Ribosome-binding factor A is a bacterial protein that assists maturation of the small ribosomal subunit, and the version targeted here came from an unclassified member of the Chloroflexota. The site spanned strands and neighbouring loops, with helices on either side, and offered a mixture of nonpolar side chains, exposed backbone and charged groups.

Target sequence: MGYKRADRVNALLQRELGTLISEELRDPRIAFTTVTSVEITDDLRSARVYVSVLGDEDAATKTMAALEDAKPYLRHELGSRTDLRFVPELTFVPDRSAERAVRVSRLLREAREREER

Starting minibinder, 65 residues: QRFERYKRGQVRMQELYAEWRELKKAGDPAAEEVKEKLRQLAAEMMKKFPGRAEQLKKIEAYLAQ

In silico complex, binder last:
């Protein structure tokens, strides 16, 4: 029961930040970006925001810099869009899970192809 | 429901892009099929979520490289 509050806030933040990044931020440095998960602290004051950026390393670097510059705007919009008592501090963390999953799948396929010989 | 559908589409596009990059890097001709799947998914997403079109349009630029 206690953990459901954090889960609900995580889901709320994921949805609202995803919308803000996709629909409101107009910074040309921001590549196609997905908020994949959010992990808020138990006191609800800090949130790690995991983001996956579509593009090369340069695009990812530029996107992360733009998201850092946008933190005050994002926090202000979260405050106006949600009923949170405190708007948490945001830490953006790169999420490279899709790249890892594809790499693993490719290695497994290549191993099978060698076995078929 | 609508947010979850968009999120699933975003995740799928990220997966297709990662796959395309790996295949292209390897010189694998399957890269063209994956590229086309990603282009088609992006177009479908723009129709379903017109408020997200600005971000979705960026995908075509990355595929042109």
């Amino acid at each position: 029961m206690g953990y459901k509050r954090a889960d609900r806030v995580n889901a709320l933040l994921q949805r609202e930040l995803g919308t803000l990044i996709s629909e409101e931020l107009r910074d040309p440095r921001i590549a196609f970006t997905t908020v994949t998960s959010v992990e808020i602290t138990d006191d609800l004051r800090s949130a790690r925001v995991y983001v996956s950026v579509l593009g090369d390393e340069d695009a990812a670097t530029k996107t992360m810099a733009a998201l850092e510059d946008a933190k005050p705007y994002l926090r202000h919009e979260l405050g106006s869009r949600t009923d949170l008592r405190f708007v948490p501090e945001l830490t953006f963390v790169p999420d490279r899970s899709a790249e890892r999953a594809v790499r693993v799948s490719r290695l497994l396929r290549e191993a099978r192809e060698r076995e078929e010989r | 429901q609508r947010f979850e559908r968009y999120k699933r589409g975003q995740v799928r596009m990220q997966e297709l892009y990662a796959e395309w990059r790996e295949l292209k890097k390897a010189g694998d001709p399957a890269a063209e099929e994956v590229k086309e799947k990603l282009r088609q998914l992006a177009a479908e997403m723009m129709k379903k979520f017109p408020g997200r079109a600005e971000q979705l349009k960026k995908i075509e630029a990355y595929l042109a490289q």

The binder's first helix ran from target Gln14 and Arg15, across Phe32 and Leu54, to Glu99 and Val102. Its third helix covered the target loop around Phe32, and a binder loop lay beside target Ser22 and Glu23. Each mutant was made from the incumbent, the best design so far, and compared with it. All structures, and all gains, losses and unchanged outcomes, were computed rather than measured.

Glu15Ala with Leu56Lys gave a poorer predicted binder. In the first helix, Glu15 had only grazed target Ala98 and Val102, whereas Leu56, in the third, had rested on target Phe32. The mutant could not be placed reliably, but a charge beside that aromatic ring was a plausible liability.

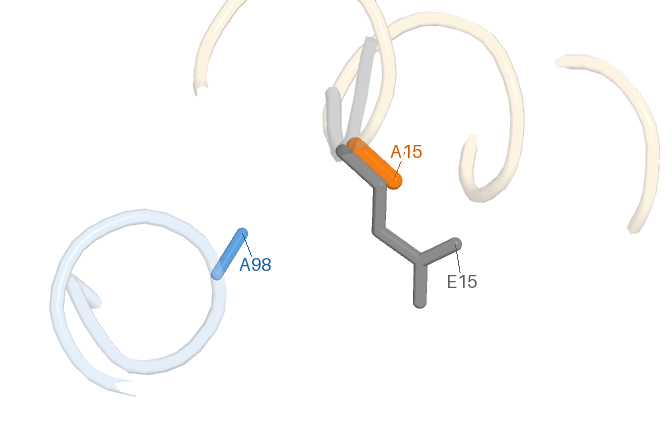
Glu15Ala near target Ala98, with the old side chain in gray, the new in orange and the target in blue. In every panel, a dashed line is a polar contact in that particular model; a bond that most other predictions lack is treated as absent in the text.

Predicted affinity was essentially unchanged by Met13Glu and Gly51Lys. Glu13, in the first helix, met target Phe32 as methionine had, and Lys51 reached from the loop to target Glu23, which glycine had hardly touched. Binder Gln55 lost its Phe32 contact and its hydrogen bonds to the target backbone, so gains and losses may have cancelled. Neither change was kept.

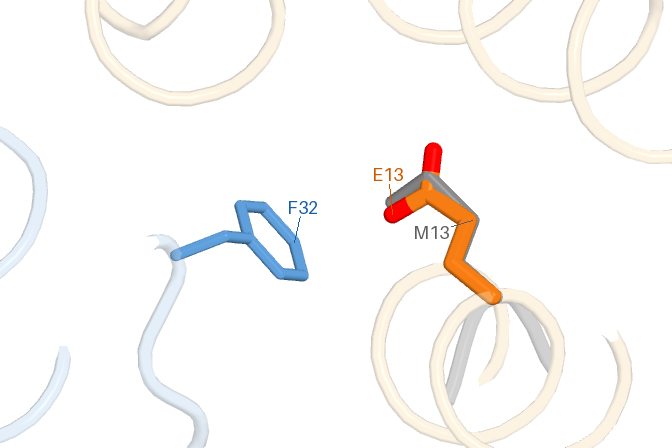
Met13Glu beside target Phe32.

Ala18Phe with Gln55Asn left predicted affinity about level, and the incumbent stayed. In the first helix, Phe18 added target Leu54 and Ala98 to alanine's contacts with Glu99 and Val102. In the third, the shorter Asn55 retained target Phe32 but lost Ser22 and the backbone hydrogen bonds to Ala31 and Thr33. Extra packing perhaps offset the shorter reach.

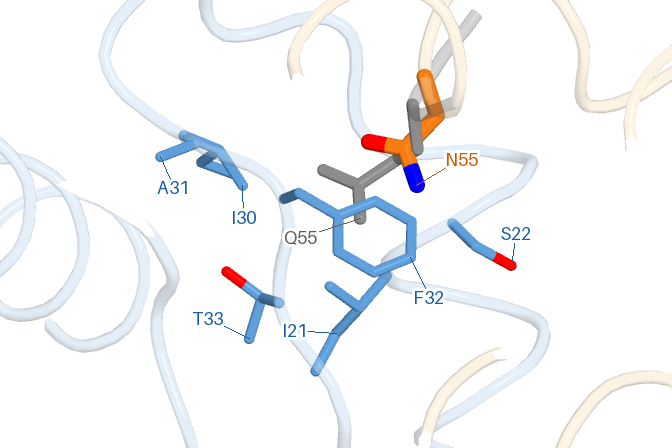
Gln55Asn with target Ser22, Ala31, Phe32 and Thr33.

The Tyr17Leu, Glu19Trp mutant was a far poorer predicted binder. Both positions lay in the first helix, where Tyr17 had covered target Leu54 and Gly55 and Glu19 had touched target Val102. No dependable model emerged, so the loss of one ring could not be separated from the added bulk of another.

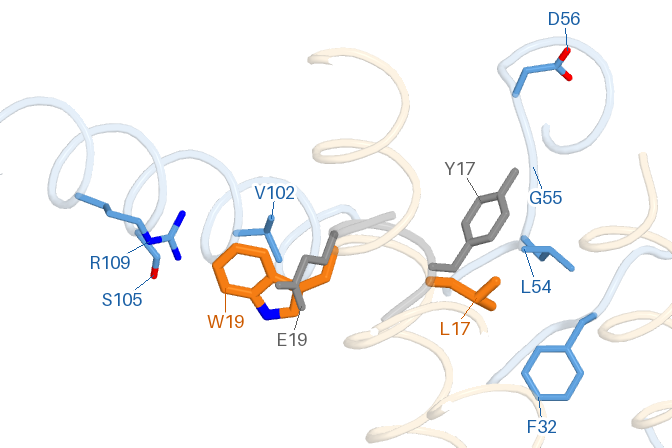
Tyr17Leu and Glu19Trp with target Leu54, Gly55 and Val102.

Phe3Ile and Met13Trp, both in the first helix, decreased predicted affinity sharply. Phe3 had lain against target Gln14 and Arg15, and Met13 against target Phe32. The new arrangement was uncertain. Isoleucine may have covered too little surface, or a rigid indole may not have fitted where flexible methionine did.

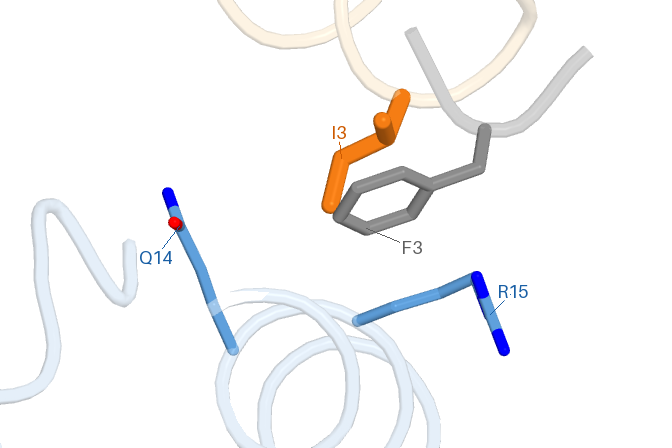
Phe3Ile beside target Gln14 and Arg15.

With Tyr17Met and Ala18Arg, predicted affinity decreased. These neighbours had faced the target at Leu54 and Gly55 and at Glu99 and Val102, respectively, but their replacements could not be located with confidence. Both mutants lacking Tyr17 had now fared badly, which suggested a role for its ring, although neither isolated it.

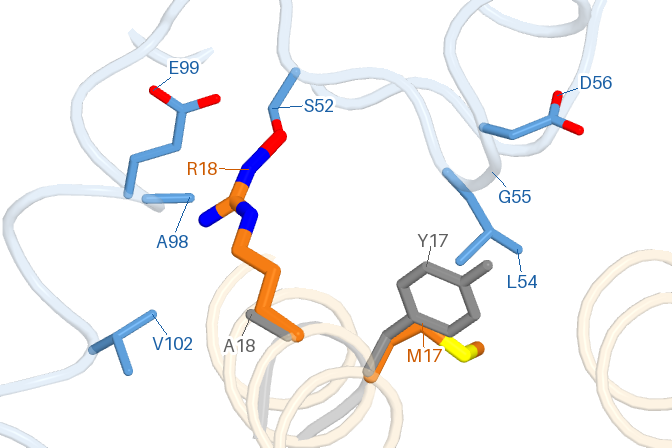
Tyr17Met and Ala18Arg with target Leu54, Gly55, Glu99 and Val102.

Combining Gln10Leu with Ile59Leu produced a poorer predicted binder. From the first helix, Gln10 had touched target Phe32 and Thr34 and hydrogen-bonded to the Thr33 backbone. From the third, Ile59 had met target Phe32 and Leu54. The mutant's geometry remained unsettled, but leucine's inability to form a side-chain hydrogen bond at position 10 offered one explanation.

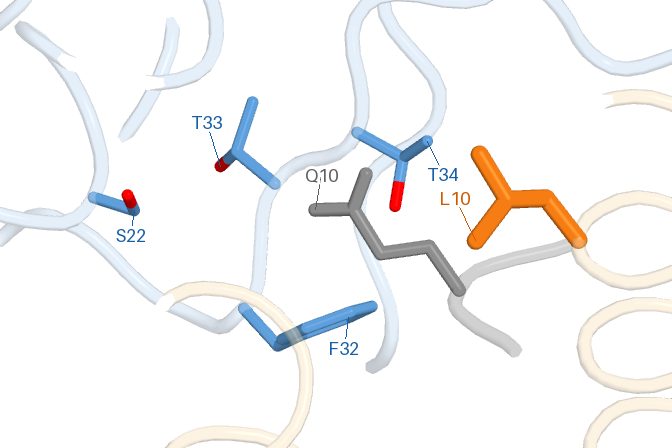
Gln10Leu with target Phe32, Thr33 and Thr34.

Lys7Glu with Gln10Tyr also decreased predicted affinity. Lys7, in the first helix, had only brushed target Gln14, and no trustworthy complex showed what either new residue did. As with leucine, displacing the glutamine amide from the backbone of target Thr33 may have been the cost.

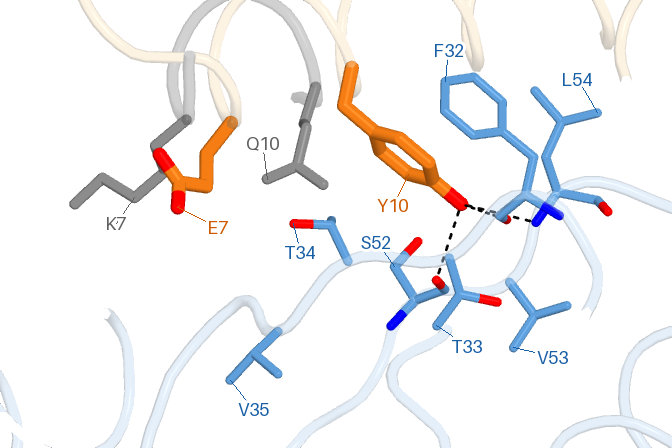
Lys7Glu and Gln10Tyr with target Phe32, Thr33, Thr34 and Val35.

The loop changes Gly51Glu and Arg52Asn made a far better predicted binder, which became the incumbent. Arg52 had touched target Ser22, hydrogen-bonded to Thr19 and formed a salt bridge with Glu23, whereas Asn52 simply hydrogen-bonded to Ser22. Glu51 lay against target Glu23 despite their like charges, and binder Phe3 lost target Gln14. These contacts did not explain the gain, although replacing glycine might have steadied the loop.

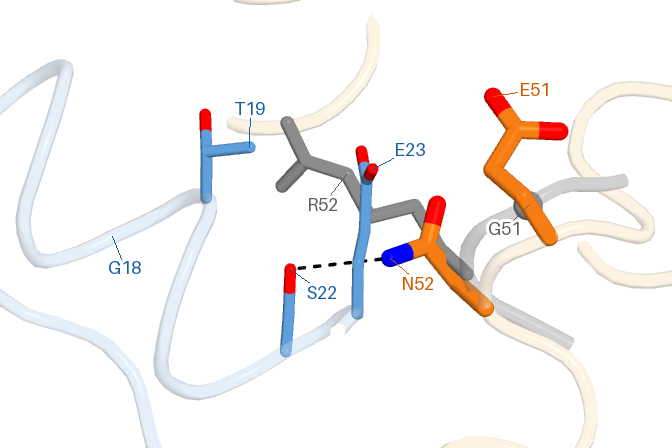
Gly51Glu and Arg52Asn with target Thr19, Ser22 and Glu23.

A large decrease in predicted affinity followed Ala18Lys and Glu22Gln in the first helix. Lys18 kept alanine's contacts with target Ala98 and Glu99 and added a salt bridge to the latter. Position 22 exchanged packing on target Val102 and a salt bridge with Arg103 for a hydrogen bond to Arg106. Losing an acid near these arginines may have outweighed the new ion pair.

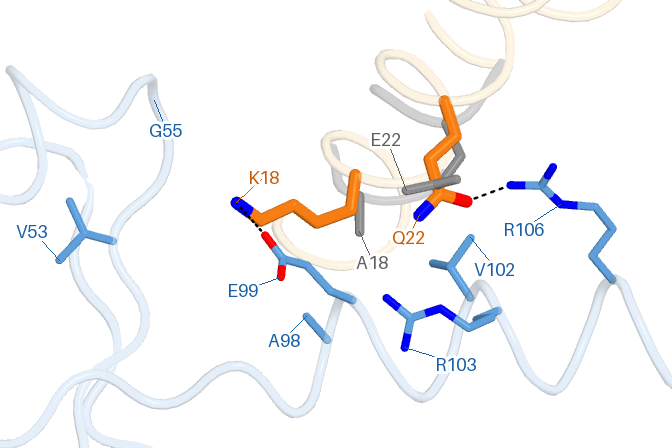
Ala18Lys and Glu22Gln with target Glu99, Arg103 and Arg106.

The Glu19Val, Glu22His mutant was a poorer predicted binder. Position 19 shifted from target Val102 to Ser105, while His22 retained Val102 but lacked the salt bridge to target Arg103. This again suggested a use for negative charge here, though binder Gln14 also lost a hydrogen bond to target Ser52.

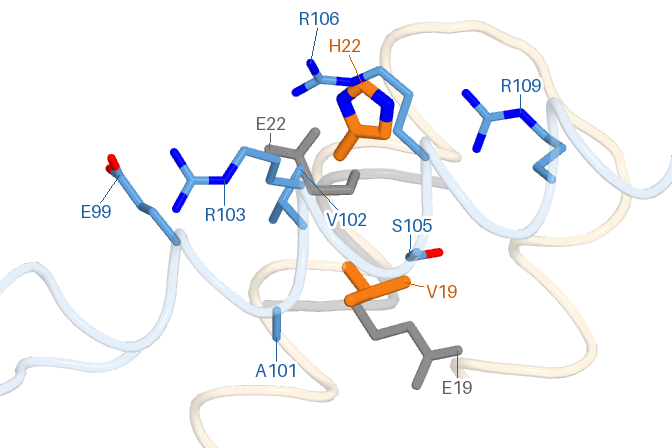
Glu19Val and Glu22His with target Val102, Arg103 and Ser105.

Gln14His and Glu22Asp made no appreciable difference to predicted affinity and were not retained. Like glutamine, His14 in the first helix hydrogen-bonded to target Thr34 and Ser52, and it packed more widely. Asp22 paired with target Arg106 in place of Arg103. Each seemed to preserve the essential chemistry of its position.

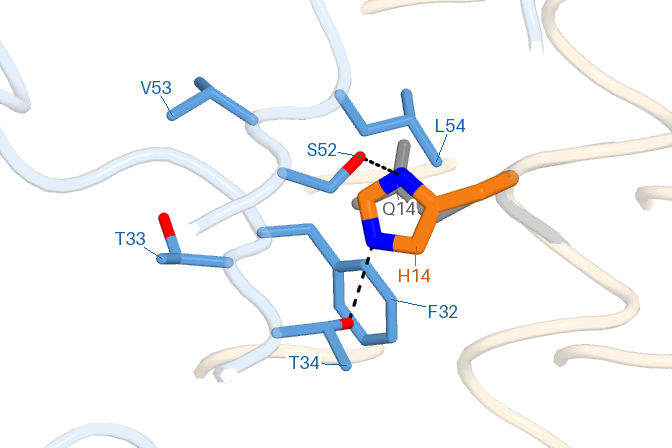
Gln14His with target Phe32, Thr34, Ser52 and Leu54.

Predicted affinity decreased steeply with Gln14Thr and Lys58Val. Thr14 scarcely reached the target, losing the hydrogen bonds to Thr34 and Ser52. In the third helix, Lys58 had touched target Ile30 and Ala31 and bonded to the Ile30 backbone, but Val58 only skimmed target Phe32. Both replacements were short and beta-branched, probably a disadvantage for reach and helix stability alike.

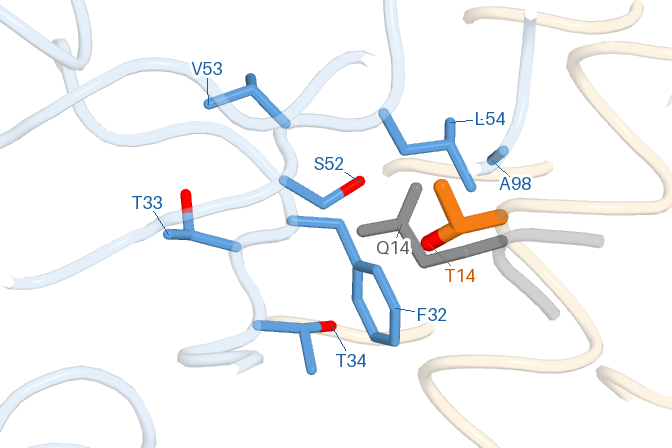
Gln14Thr with target Thr34, Ser52 and Leu54.

Gln14His paired with Gln55Leu gave a much poorer predicted binder. His14 made the same contacts as before. Leu55 still met target Ser22 and Phe32 but could not hydrogen-bond to the Ala31 and Thr33 backbone, and binder Asn52 lost its bond to Ser22. The earlier tolerance of His14 pointed to leucine, which perhaps covered polar backbone without offering it a partner.

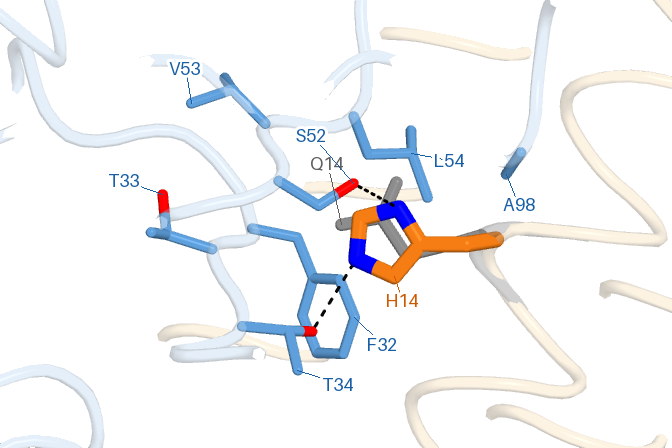
Gln14His with target Thr34, Ser52, Val53 and Ala98.

Glu15Phe and Ala18Phe greatly increased predicted affinity, and both were carried forward. Where Glu15 had hardly reached target Val102, Phe15 lay against it and Ala98. Phe18 added Val102 to alanine's contacts with target Ala98 and Glu99. Binder Arg21 gained a salt bridge to Glu99, while binder Gln14 lost some hydrogen bonding. The rings probably buried the nonpolar face of this target helix, but their separate shares were unknown.

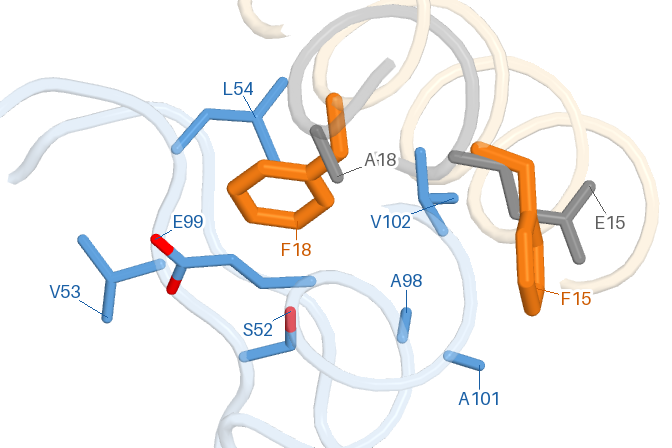
Glu15Phe and Ala18Phe with target Ala98, Glu99 and Val102.

The mutant carrying Phe18Tyr and Gln55Glu was a far poorer predicted binder. Tyr18 gained hydrogen bonds to the backbone of target Val53 and Gly55 but left Ala98, and binder Tyr17 lost its own bond to Gly55. Glu55 kept the bond to target Thr33 but not Ala31. Stripping water from a hydroxyl or a carboxylate may have cost more than the bonds returned.

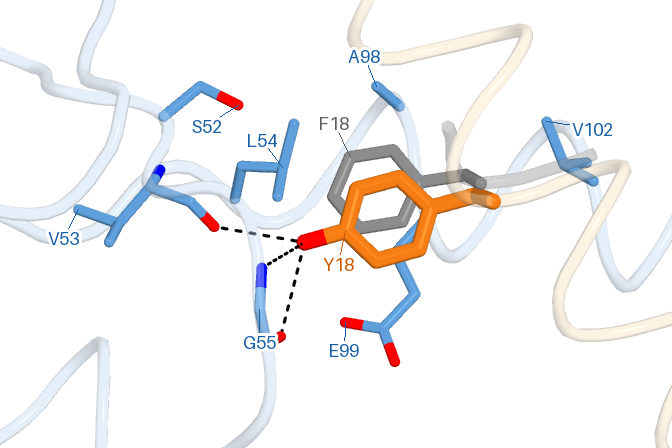
Phe18Tyr with target Val53, Gly55, Ala98 and Val102.

Lys7Phe with Tyr62Ala gave a better predicted binder and a new incumbent. Unlike the marginal lysine, Phe7 rested on target Thr34 and Thr36. In the third helix, Ala62 kept target Leu54 but gave up tyrosine's packing and backbone hydrogen bond at Phe32, while binder Gln65 gained a bond to the backbone of target Asp56. Either coverage of the strand or resettling of the binder's end could have helped.

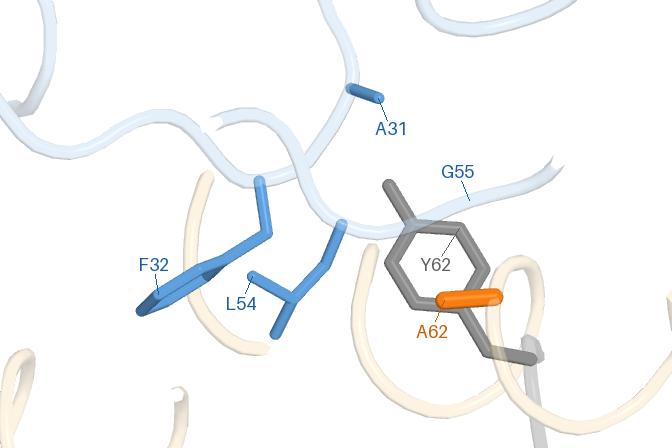
Tyr62Ala with target Ala31, Phe32 and Leu54.

This mutant was the best of the series and a far better predicted binder than the start, with a confidently modelled interface. It carried Lys7Phe, Glu15Phe, Ala18Phe, Gly51Glu, Arg52Asn and Tyr62Ala.

Final sequence: QRFERYFRGQVRMQFLYFEWRELKKAGDPAAEEVKEKLRQLAAEMMKKFPENAEQLKKIEAALAQ

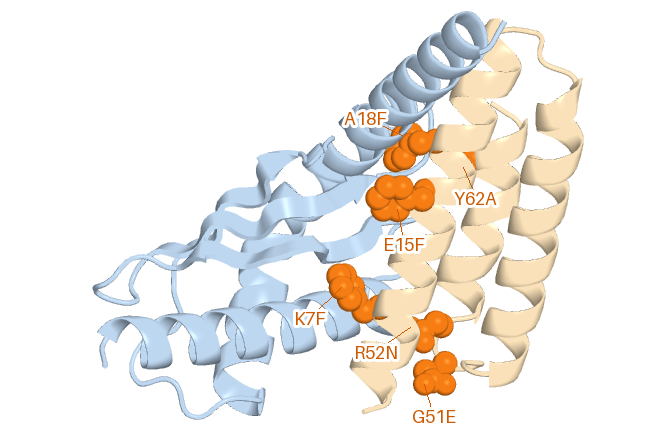
The final complex, with the target in pale blue, the binder in pale orange and side chains differing from the start as orange spheres.

The predictions favored aromatic packing around a polar centre, though paired changes left each individual preference an inference. On the binder, that meant phenylalanines at 15 and 18 against target Ala98 and Val102, and another at 7 over the target's strand threonines, accompanied by alanine at 62. Binder Phe3 and Tyr17 were best left in place, as were Leu56 and Ile59 near target Phe32.

Among polar positions, the models favored glutamine at 10 and 55 for the backbone of target Thr33, glutamine or histidine at 14 for target Ser52, an acid at 22 for target Arg103 or Arg106, and the loop pair Glu51 and Asn52 beside target Ser22 and Glu23. They argued against short branched residues at 14 and 58, leucine or glutamate at 55, tryptophan at 13 or 19, and a positive charge or hydroxyl at 18. An added salt bridge or hydrogen bond was, by itself, a poor guide to predicted affinity.